A glutamate on a strand of the target, the DUF2808 domain-containing protein from Candidatus Atelocyanobacterium thalassa, offered a negative charge beside a run of hydrophobic side chains. A helical minibinder of 73 residues was modelled against this surface. All structures and binding outcomes here were computed, and none was measured.

Target sequence: MTGSIFLIGSSLISLNVGDHITLFNKSPRLIESITSLSQVKADNAAYYFTVATPLDAGAPLQKLVLQQIKGVDKIQFDLNQTVAFIGKTISPESNLFISKVKKNLDNNKISIVFEPSIRPGQTFTIIMKPTNNPTVGGNYQFGITVYPEGKHSQGLYIGAGTLNFHHHGNSFP

Starting binder: MSVFSFLLNDSPGGSPSQALIILVAFLFRVAQKHGSKPLQELAEELNKIKPEKITKKEFKKIKKKVKKKLEKQ

The two are predicted to dock like this:
């Protein structure tokens, strides 16, 4: 069992029996990443990341870690304005309480802790408030890692949300 | 607008700050989905409000304005 944790695809991780390590049985998925305003230098944008947890996830989701992994500018966030809700941006269902938001200054990872945790089968959205949109247009990517509730939980990287920024205000479809 | 009951009706929980942020997010997405310039303009207008400064009474007024605007769409 121990070696499989370091060599794992998501399904094998979720068979965590007797190891004192809490894992997802089936991976949550990043299903949407969008910005409310895609123009460079905009100062009132919000970024939305939506994660679906499967009914057979096997554990509640307790923490999400966000890290910018691509983009010319480093985007800074006003962490005090971070909010979350159960549902998608077009179908919000209920409030989701965030008990803690912090940034690790060494690697710029932002950790968001949910209390209560998010039950299997729920879809949720986090809203991150940048201080400003980037000054340089282009492709920006945010890696997302999620952690189950429990002792010695291990993170599962579920992919990167992509946001695109441009110098013209043509974000309408 | 099957999803709007949470945001438009008097539901328990959540601060006015959080509710406004979620409502603005919703309006941007609906405006984008339907190509609605009036809803886009409303979302941008509401987005200028600092969420930490809004009261429950002010948010109720905003909900009524949004509901009326959506009924015209």
């Amino acid at each position: 069992m121990t070696g499989s944790i370091f060599l794992i695809g998501s399904s094998l991780i979720s068979l965590n029996v007797g190891d004192h390590i809490t894992l997802f049985n089936k991976s949550p998925r990043l299903i949407e990443s969008i910005t409310s305003l895609s123009q460079v230098k905009a100062d009132n944008a919000a970024y939305y990341f939506t994660v679906a947890t499967p009914l057979d996830a096997g554990a509640p989701l307790q923490k999400l870690v966000l890290q910018q992994i691509k983009g010319v500018d480093k985007i800074q966030f006003d962490l005090n304005q971070t909010v979350a809700f159960i549902g998608k941006t077009i179908s919000p269902e209920s409030n989701l309480f965030i008990s803690k938001v912090k940034k690790n200054l060494d690697n710029n990872k932002i950790s968001i802790v949910f209390e209560p945790s998010i039950r299997p089968g729920q879809t949720f959205t986090i809203i991150m408030k940048p201080t400003n949109n980037p000054t340089v247009g282009g492709n920006y990517q945010f890696g997302i890692t999620v952690y189950p509730e429990g002792k010695h939980s291990q993170g599962l990287y579920i992919g990167a949300g992509t946001l695109n920024f441009h110098h013209h205000g043509n974000s309408f479809p | 607008m099957s999803v709007f009951s949470f945001l438009l009706n008097d539901s328990p929980g959540g601060s006015p700050s959080q509710a406004l942020i979620i409502l603005v997010a919703f309006l941007f997405r609906v405006a984008q989905k339907h190509g609605s310039k009036p809803l886009q303009e409303l979302a941008e207008e509401l987005n200028k409000i600092k969420p930490e400064k809004i009261t429950k009474k002010e948010f109720k007024k905003i909900k009524k304005k949004v509901k009326k605007k959506l009924e015209k769409q």

The binder's second helix lay across the site, with its Arg29 reaching that glutamate, the target's Glu32. Each design below changed a few binder residues and was compared with the parent sequence, meaning the best one so far.

## Design 1: V3P + G14F

Binder Val3 rested on the target's Ser91 and Pro92, while Gly14, in a loop, grazed target Asn95. Following V3P + G14F, predicted binding was essentially unchanged. Pro3 made no lasting contact, and Phe14 settled against Asn95. A loss and a gain may have cancelled, or both may have mattered little. The starting sequence remained the parent.

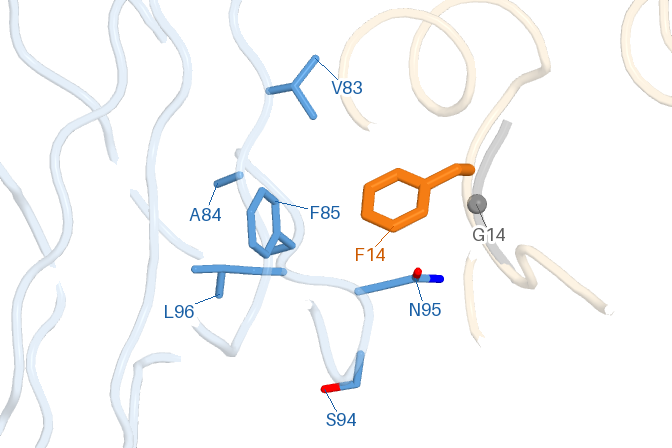
G14F near target Phe85, Ser94 and Asn95, with the old side chain gray, the new one orange and target residues blue. Throughout, dashed lines are the polar contacts of just the one model drawn; the discussion ignores those that don't recur across predictions.

## Design 2: F26A + R29T

Binder Phe26 covered target Ile90 and Pro92. Arg29 formed a salt bridge with target Glu32, touched Ile34 and Ile90, and hydrogen-bonded to Thr89. In simulations, F26A + R29T was predicted to bind less favorably than the parent sequence. The variant could not be placed reliably. Shortening both side chains probably gave up hydrophobic cover and charge pairing together.

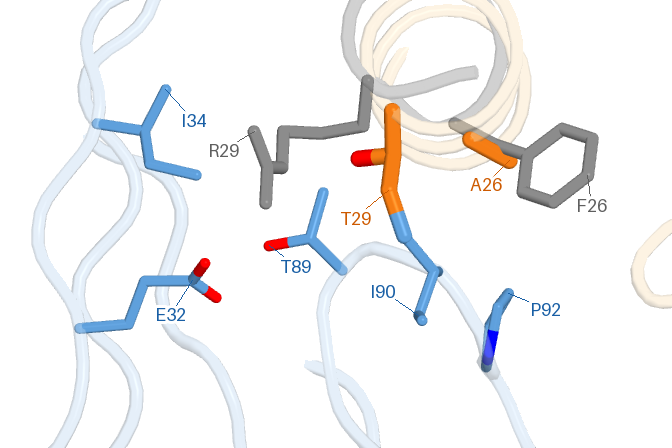
F26A + R29T beside target Glu32, Ile34, Thr89, Ile90 and Pro92.

## Design 3: G13P + Q40R

Binder Gly13 had no lasting contact, and Gln40, on the third helix, lay against target Phe172. Benchmarked against the parent sequence, G13P + Q40R ranked lower for predicted binding. Its position on the target was uncertain. Proline allows far fewer backbone shapes than glycine and may have strained the loop, though the arginine could also have contributed.

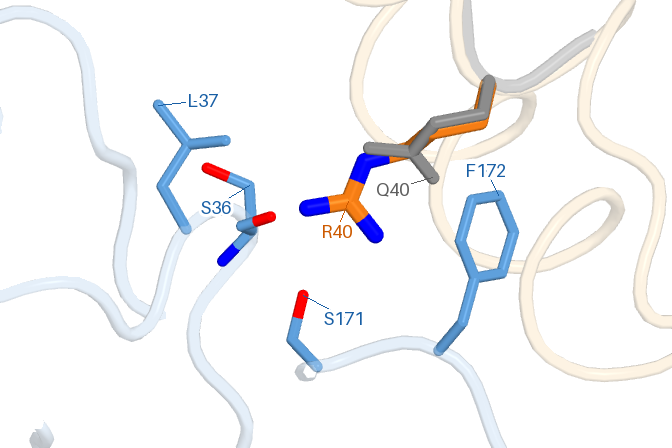
Q40R overlaid on the parent's pose, near target Ser36, Leu37 and Phe172.

## Design 4: V3P + A25V

Binder Val3 contacted target Ser91 and Pro92, and Ala25, in the second helix, touched Tyr48. The model's prediction for V3P + A25V was improved binding. Pro3 again lacked a lasting contact, whereas Val25 kept Tyr48 and also reached target Thr89 and Ile127. Valine's extra methyl groups plausibly filled space that alanine had left empty, although the change was not tested alone. This design became the parent sequence.

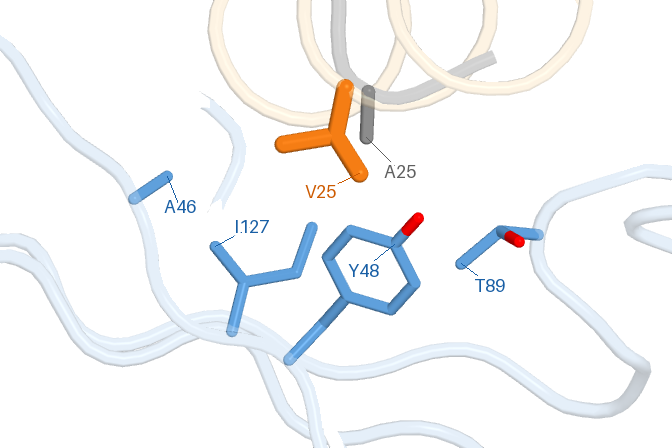
A25V among target Ala46, Tyr48, Thr89 and Ile127.

## Design 5: Q18K + I22A

In the binder's second helix, Gln18 leaned on target Val83 and Ile22 on Phe85. Q18K + I22A amounted to a large downgrade in predicted binding. No dependable arrangement of the complex emerged. Alanine likely left a gap against the aromatic ring, while lysine may have brought an unwelcome charge to a hydrophobic patch.

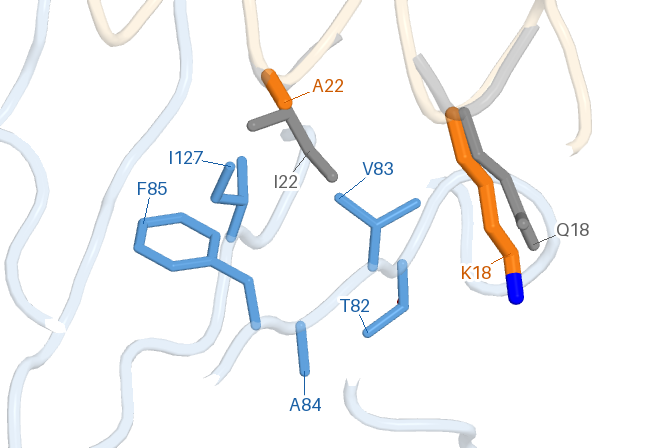
Q18K + I22A overlaid on the parent's pose, near target Val83, Phe85 and Ile127.

## Design 6: F6I + P12D

Binder Phe6, in the first helix, spread across target Pro92, Glu93, Ser94 and Asn95, while Pro12 brushed Asn95. Following F6I + P12D, the modelled complex showed severely impaired binding. The binder's placement was unresolved. Isoleucine may have been unable to cover the same stretch as a broad ring, and aspartate added charge while removing proline's restraint on the loop.

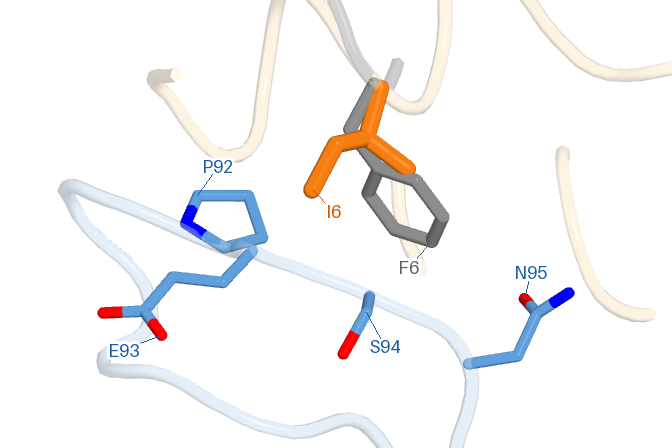
F6I overlaid on the parent's pose, along target Pro92, Glu93, Ser94 and Asn95.

## Design 7: K33R + N47V

Binder Lys33 lay on target Ile90. Asn47, in the third helix, touched target Asn44 and hydrogen-bonded to its backbone. In simulations, K33R + N47V was predicted to bind far less favorably than the parent sequence, with no trustworthy pose. Arginine preserved the positive charge, but valine's side chain cannot hydrogen-bond, making position 47 the likelier source of the loss.

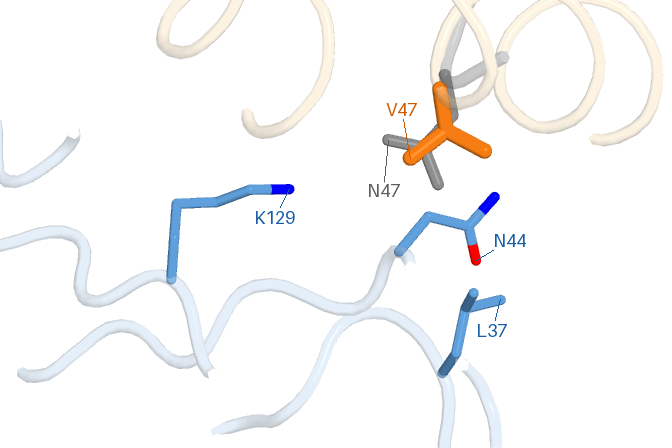
N47V overlaid on the parent's pose, near target Leu37, Asn44 and Lys129.

## Design 8: L7D + S11A + P12L

Binder Leu7 sat against target Pro92, and Ser11 and Pro12 skimmed Asn95. Set against the parent sequence, L7D + S11A + P12L ranked far lower for predicted binding. The model could not settle on a complex. Aspartate is a poor match for proline's nonpolar ring, which offers one explanation, but the loop changes could not be separated from it.

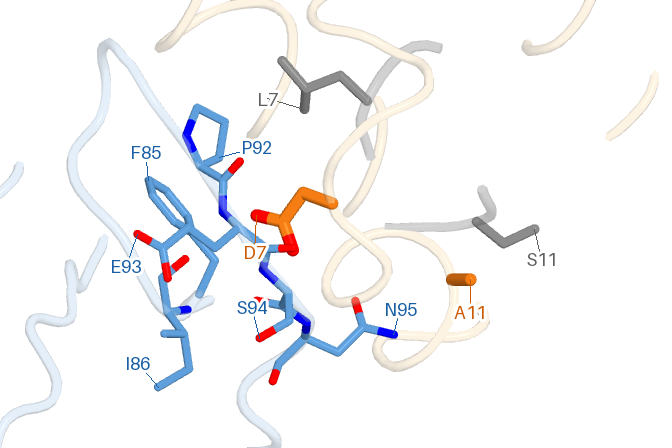
L7D + S11A overlaid on the parent's pose, near target Pro92, Glu93 and Asn95.

## Design 9: I22V + R29K

Binder Ile22 touched target Phe85, while Arg29 paired with Glu32 and lay along Ile34, Tyr48 and Thr89. For I22V + R29K, the model predicted greatly impaired binding. The bound geometry was uncertain. Both changes were conservative, yet valine is a carbon smaller, and lysine lacks arginine's flat guanidinium group. Exact reach and shape probably mattered at one or both positions.

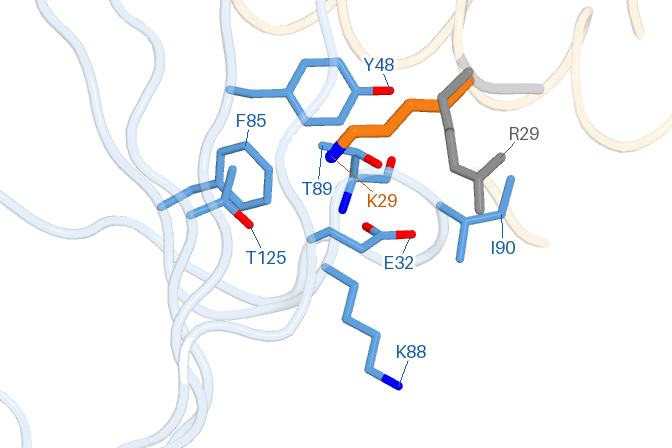
R29K overlaid on the parent's pose, near target Glu32, Tyr48 and Thr89.

## Design 10: L7I + F26I + Q40R

Binder Leu7 touched target Pro92, Phe26 covered Ile90 and Pro92, and Gln40 had no persistent partner in this parent. L7I + F26I + Q40R was an upgrade to predicted binding and became the parent sequence.

Ile7 lost regular contact, Ile26 kept only Pro92, and Arg40 grazed target Ser36 and Leu37. Elsewhere, binder Pro3 gained target Ile90, Val30 lost it, and Val25 lost Thr89. These contacts did not readily explain the gain. Arg40's presence here did suggest that Pro13 had been the greater problem in design 3.

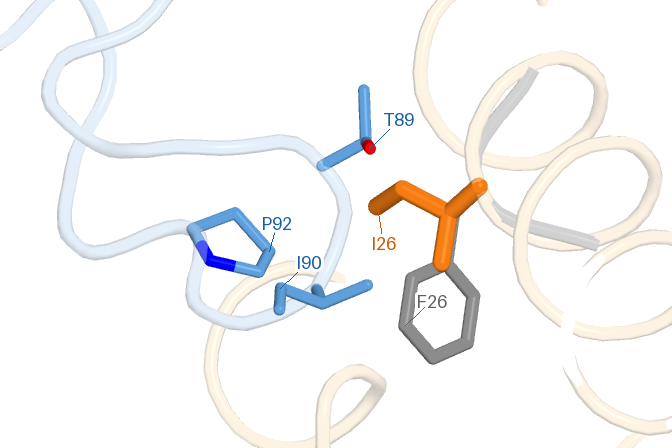
F26I beside target Thr89, Ile90 and Pro92.

## Design 11: G14S + R29V

Binder Gly14 lightly touched target Asn95, and Arg29 bridged to Glu32 while contacting Ile34, Tyr48 and Thr89. Following G14S + R29V, predicted binding fell sharply. Ser14 gained a hydrogen bond to Asn95. Val29 retained Tyr48 and Thr89 but lost Ile34 and the salt bridge. That loss likely outweighed the new bond, consistent with the earlier designs that replaced Arg29.

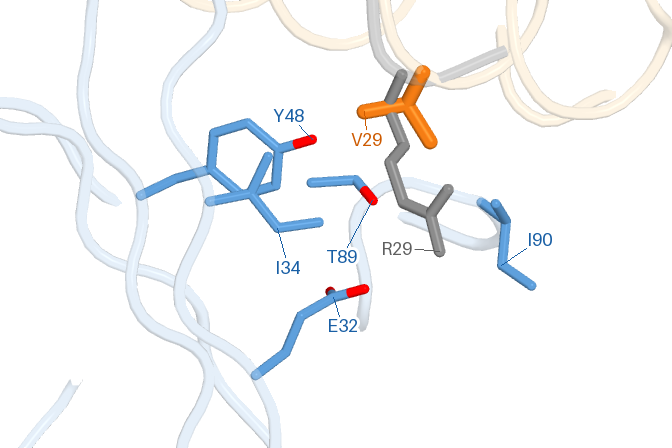
R29V among target Glu32, Ile34, Tyr48 and Thr89.

## Design 12: Q32I + N47I

Binder Gln32 brushed target Ile34 and Tyr48, and Asn47 held its hydrogen bond to the backbone of Asn44. In simulations, Q32I + N47I was predicted to bind much less favorably than the parent sequence. No convincing pose was found. As in design 7, a branched hydrocarbon replaced the amide at position 47, pointing to that hydrogen bond, though Ile32 may have shared the blame.

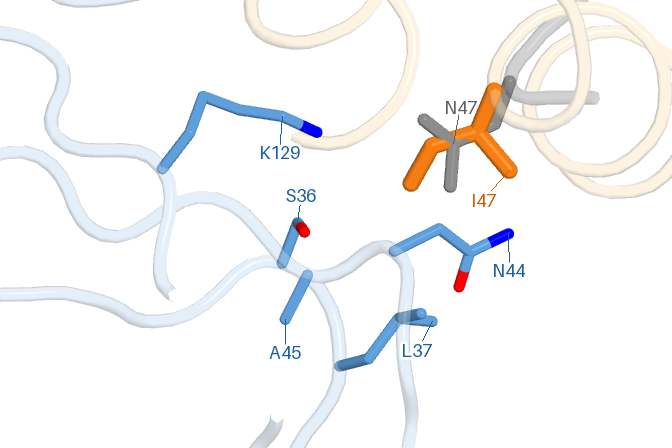
N47I overlaid on the parent's pose, near target Leu37, Asn44 and Lys129.

## Design 13: P3F + Q18K + V25A

Binder Pro3 touched target Ile90, Gln18 touched Val83, and Val25 sat against Tyr48 and Ile127. Compared with the parent sequence, P3F + Q18K + V25A ranked far lower for predicted binding.

Phe3 spread over Ile90, Ser91 and Pro92, and Lys18 kept Val83. Ala25 still touched Tyr48 and hydrogen-bonded to it through the backbone, but lost Ile127. Binder Ile21, Ile26 and Arg40 also gained contacts with target Lys129, Phe85 and Ser171, respectively. These additions evidently did not compensate for a looser fit at position 25, a charge at 18, or some cost of Phe3.

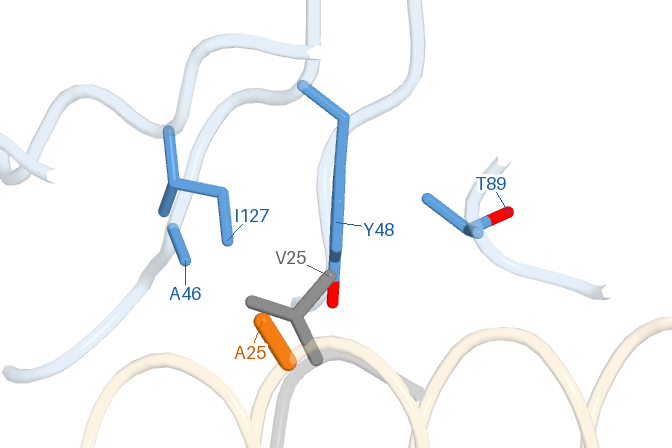
V25A among target Ala46, Tyr48, Thr89 and Ile127.

## Design 14: P12T + G14F

Binder Pro12 and Gly14 both made only glancing contact with target Asn95. The computed result for P12T + G14F was improved binding, and this became the parent sequence. Thr12 made a backbone hydrogen bond to Asn95, Phe14 lay against the same residue, and binder Ile22 gained target Ile127. Replacing proline frees a backbone NH and loosens the loop, which may have let it seat better. Since G14F brought no net gain in design 1, it may have needed Thr12 or the intervening changes.

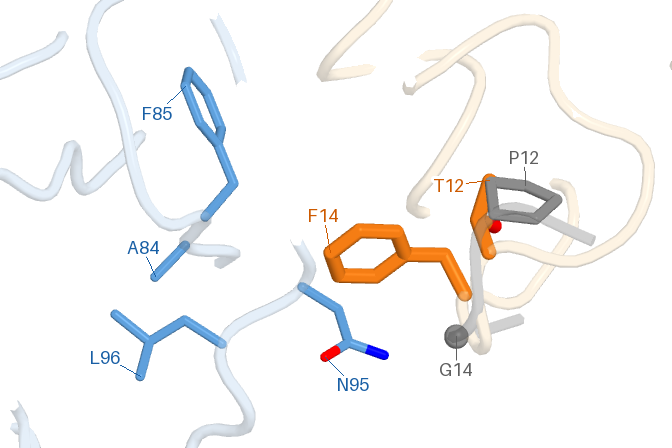
P12T + G14F near target Phe85, Asn95 and Leu96.

## Design 15: I22L + N47D

Binder Ile22 now contacted target Val83, Phe85 and Ile127, while Asn47 still bonded to the Asn44 backbone. I22L + N47D was a steep downgrade in predicted binding.

Leu22 kept only Phe85. Asp47 hydrogen-bonded to Asn44, but the earlier backbone bond and packing were no longer seen. Binder Phe28 lost target Ser36 and Leu37, despite new contacts from binder Gly13, Phe14 and Val25. Leucine branches differently from isoleucine, and aspartate lacks asparagine's hydrogen-bond donor, so either could have shifted the fit.

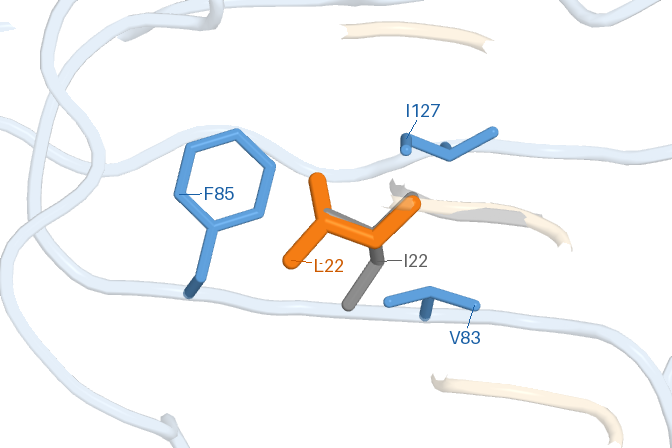
I22L beside target Val83, Phe85 and Ile127.

## Design 16: F28Q + Q32I

Binder Phe28 covered target Ser36 and Leu37, and Gln32 touched Pro173. Following F28Q + Q32I, the modelled complex showed strongly impaired binding. Both new side chains met target Phe172 instead, and binder Ile22 lost Ile127. Removing the ring from Leu37 was a plausible cause, although Q32I had also been part of the large drop in design 12.

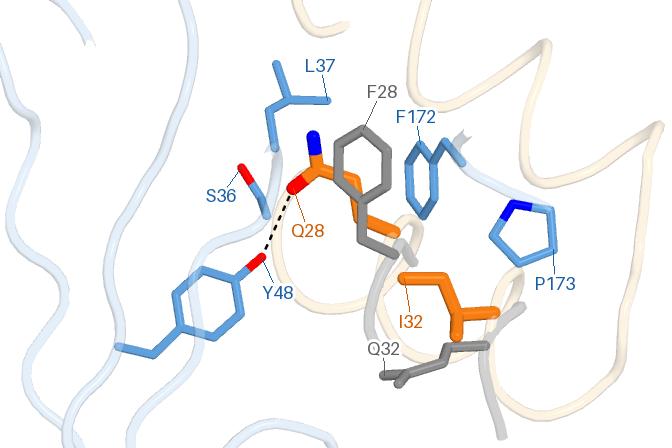
F28Q + Q32I near target Ser36, Leu37, Phe172 and Pro173.

## The resulting binder

Design 14 was the best overall, carrying V3P + L7I + P12T + G14F + A25V + F26I + Q40R. Its predicted binding was far better than that of the starting binder, and its interface was modelled with confidence.

Final sequence: MSPFSFILNDSTGFSPSQALIILVVILFRVAQKHGSKPLRELAEELNKIKPEKITKKEFKKIKKKVKKKLEKQ

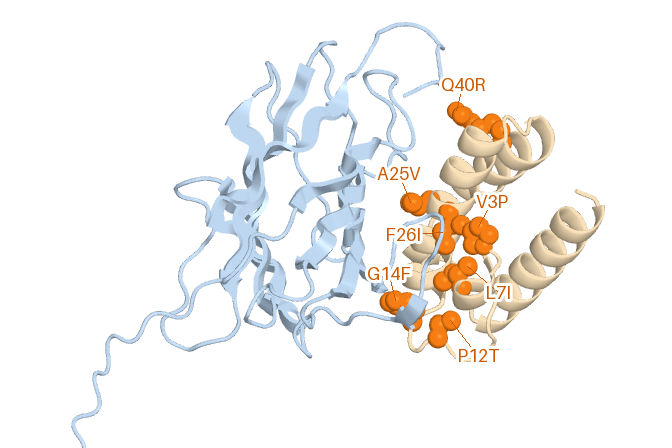
The whole final complex, with the target pale blue, the binder pale orange and side chains that differ from the start as orange spheres.

The predictions favored a closely fitted second helix. Binder Ile21, Ile22 and Val25 supplied branched hydrophobic side chains to the surface formed by target Tyr48, Val83, Phe85 and Ile127, with Gln18 alongside. Ile26 met target Pro92, Phe28 covered Ser36 and Leu37, and Arg29 supplied the long, positive partner for Glu32. Around this core, the favored binder had an aromatic Phe6 over target Pro92 to Asn95, Thr12 and Phe14 against Asn95, and the amide of Asn47 at the Asn44 backbone.

Every change came with others, so individual preferences remained inferences. On that footing, the predictions argued against replacing binder Arg29, Asn47 or Ile22, even with close relatives, and against losing the rings at 6 and 28 or shrinking Val25. Asp7, Pro13, Lys18 and Ile32 likewise appeared only in designs with weaker predicted binding.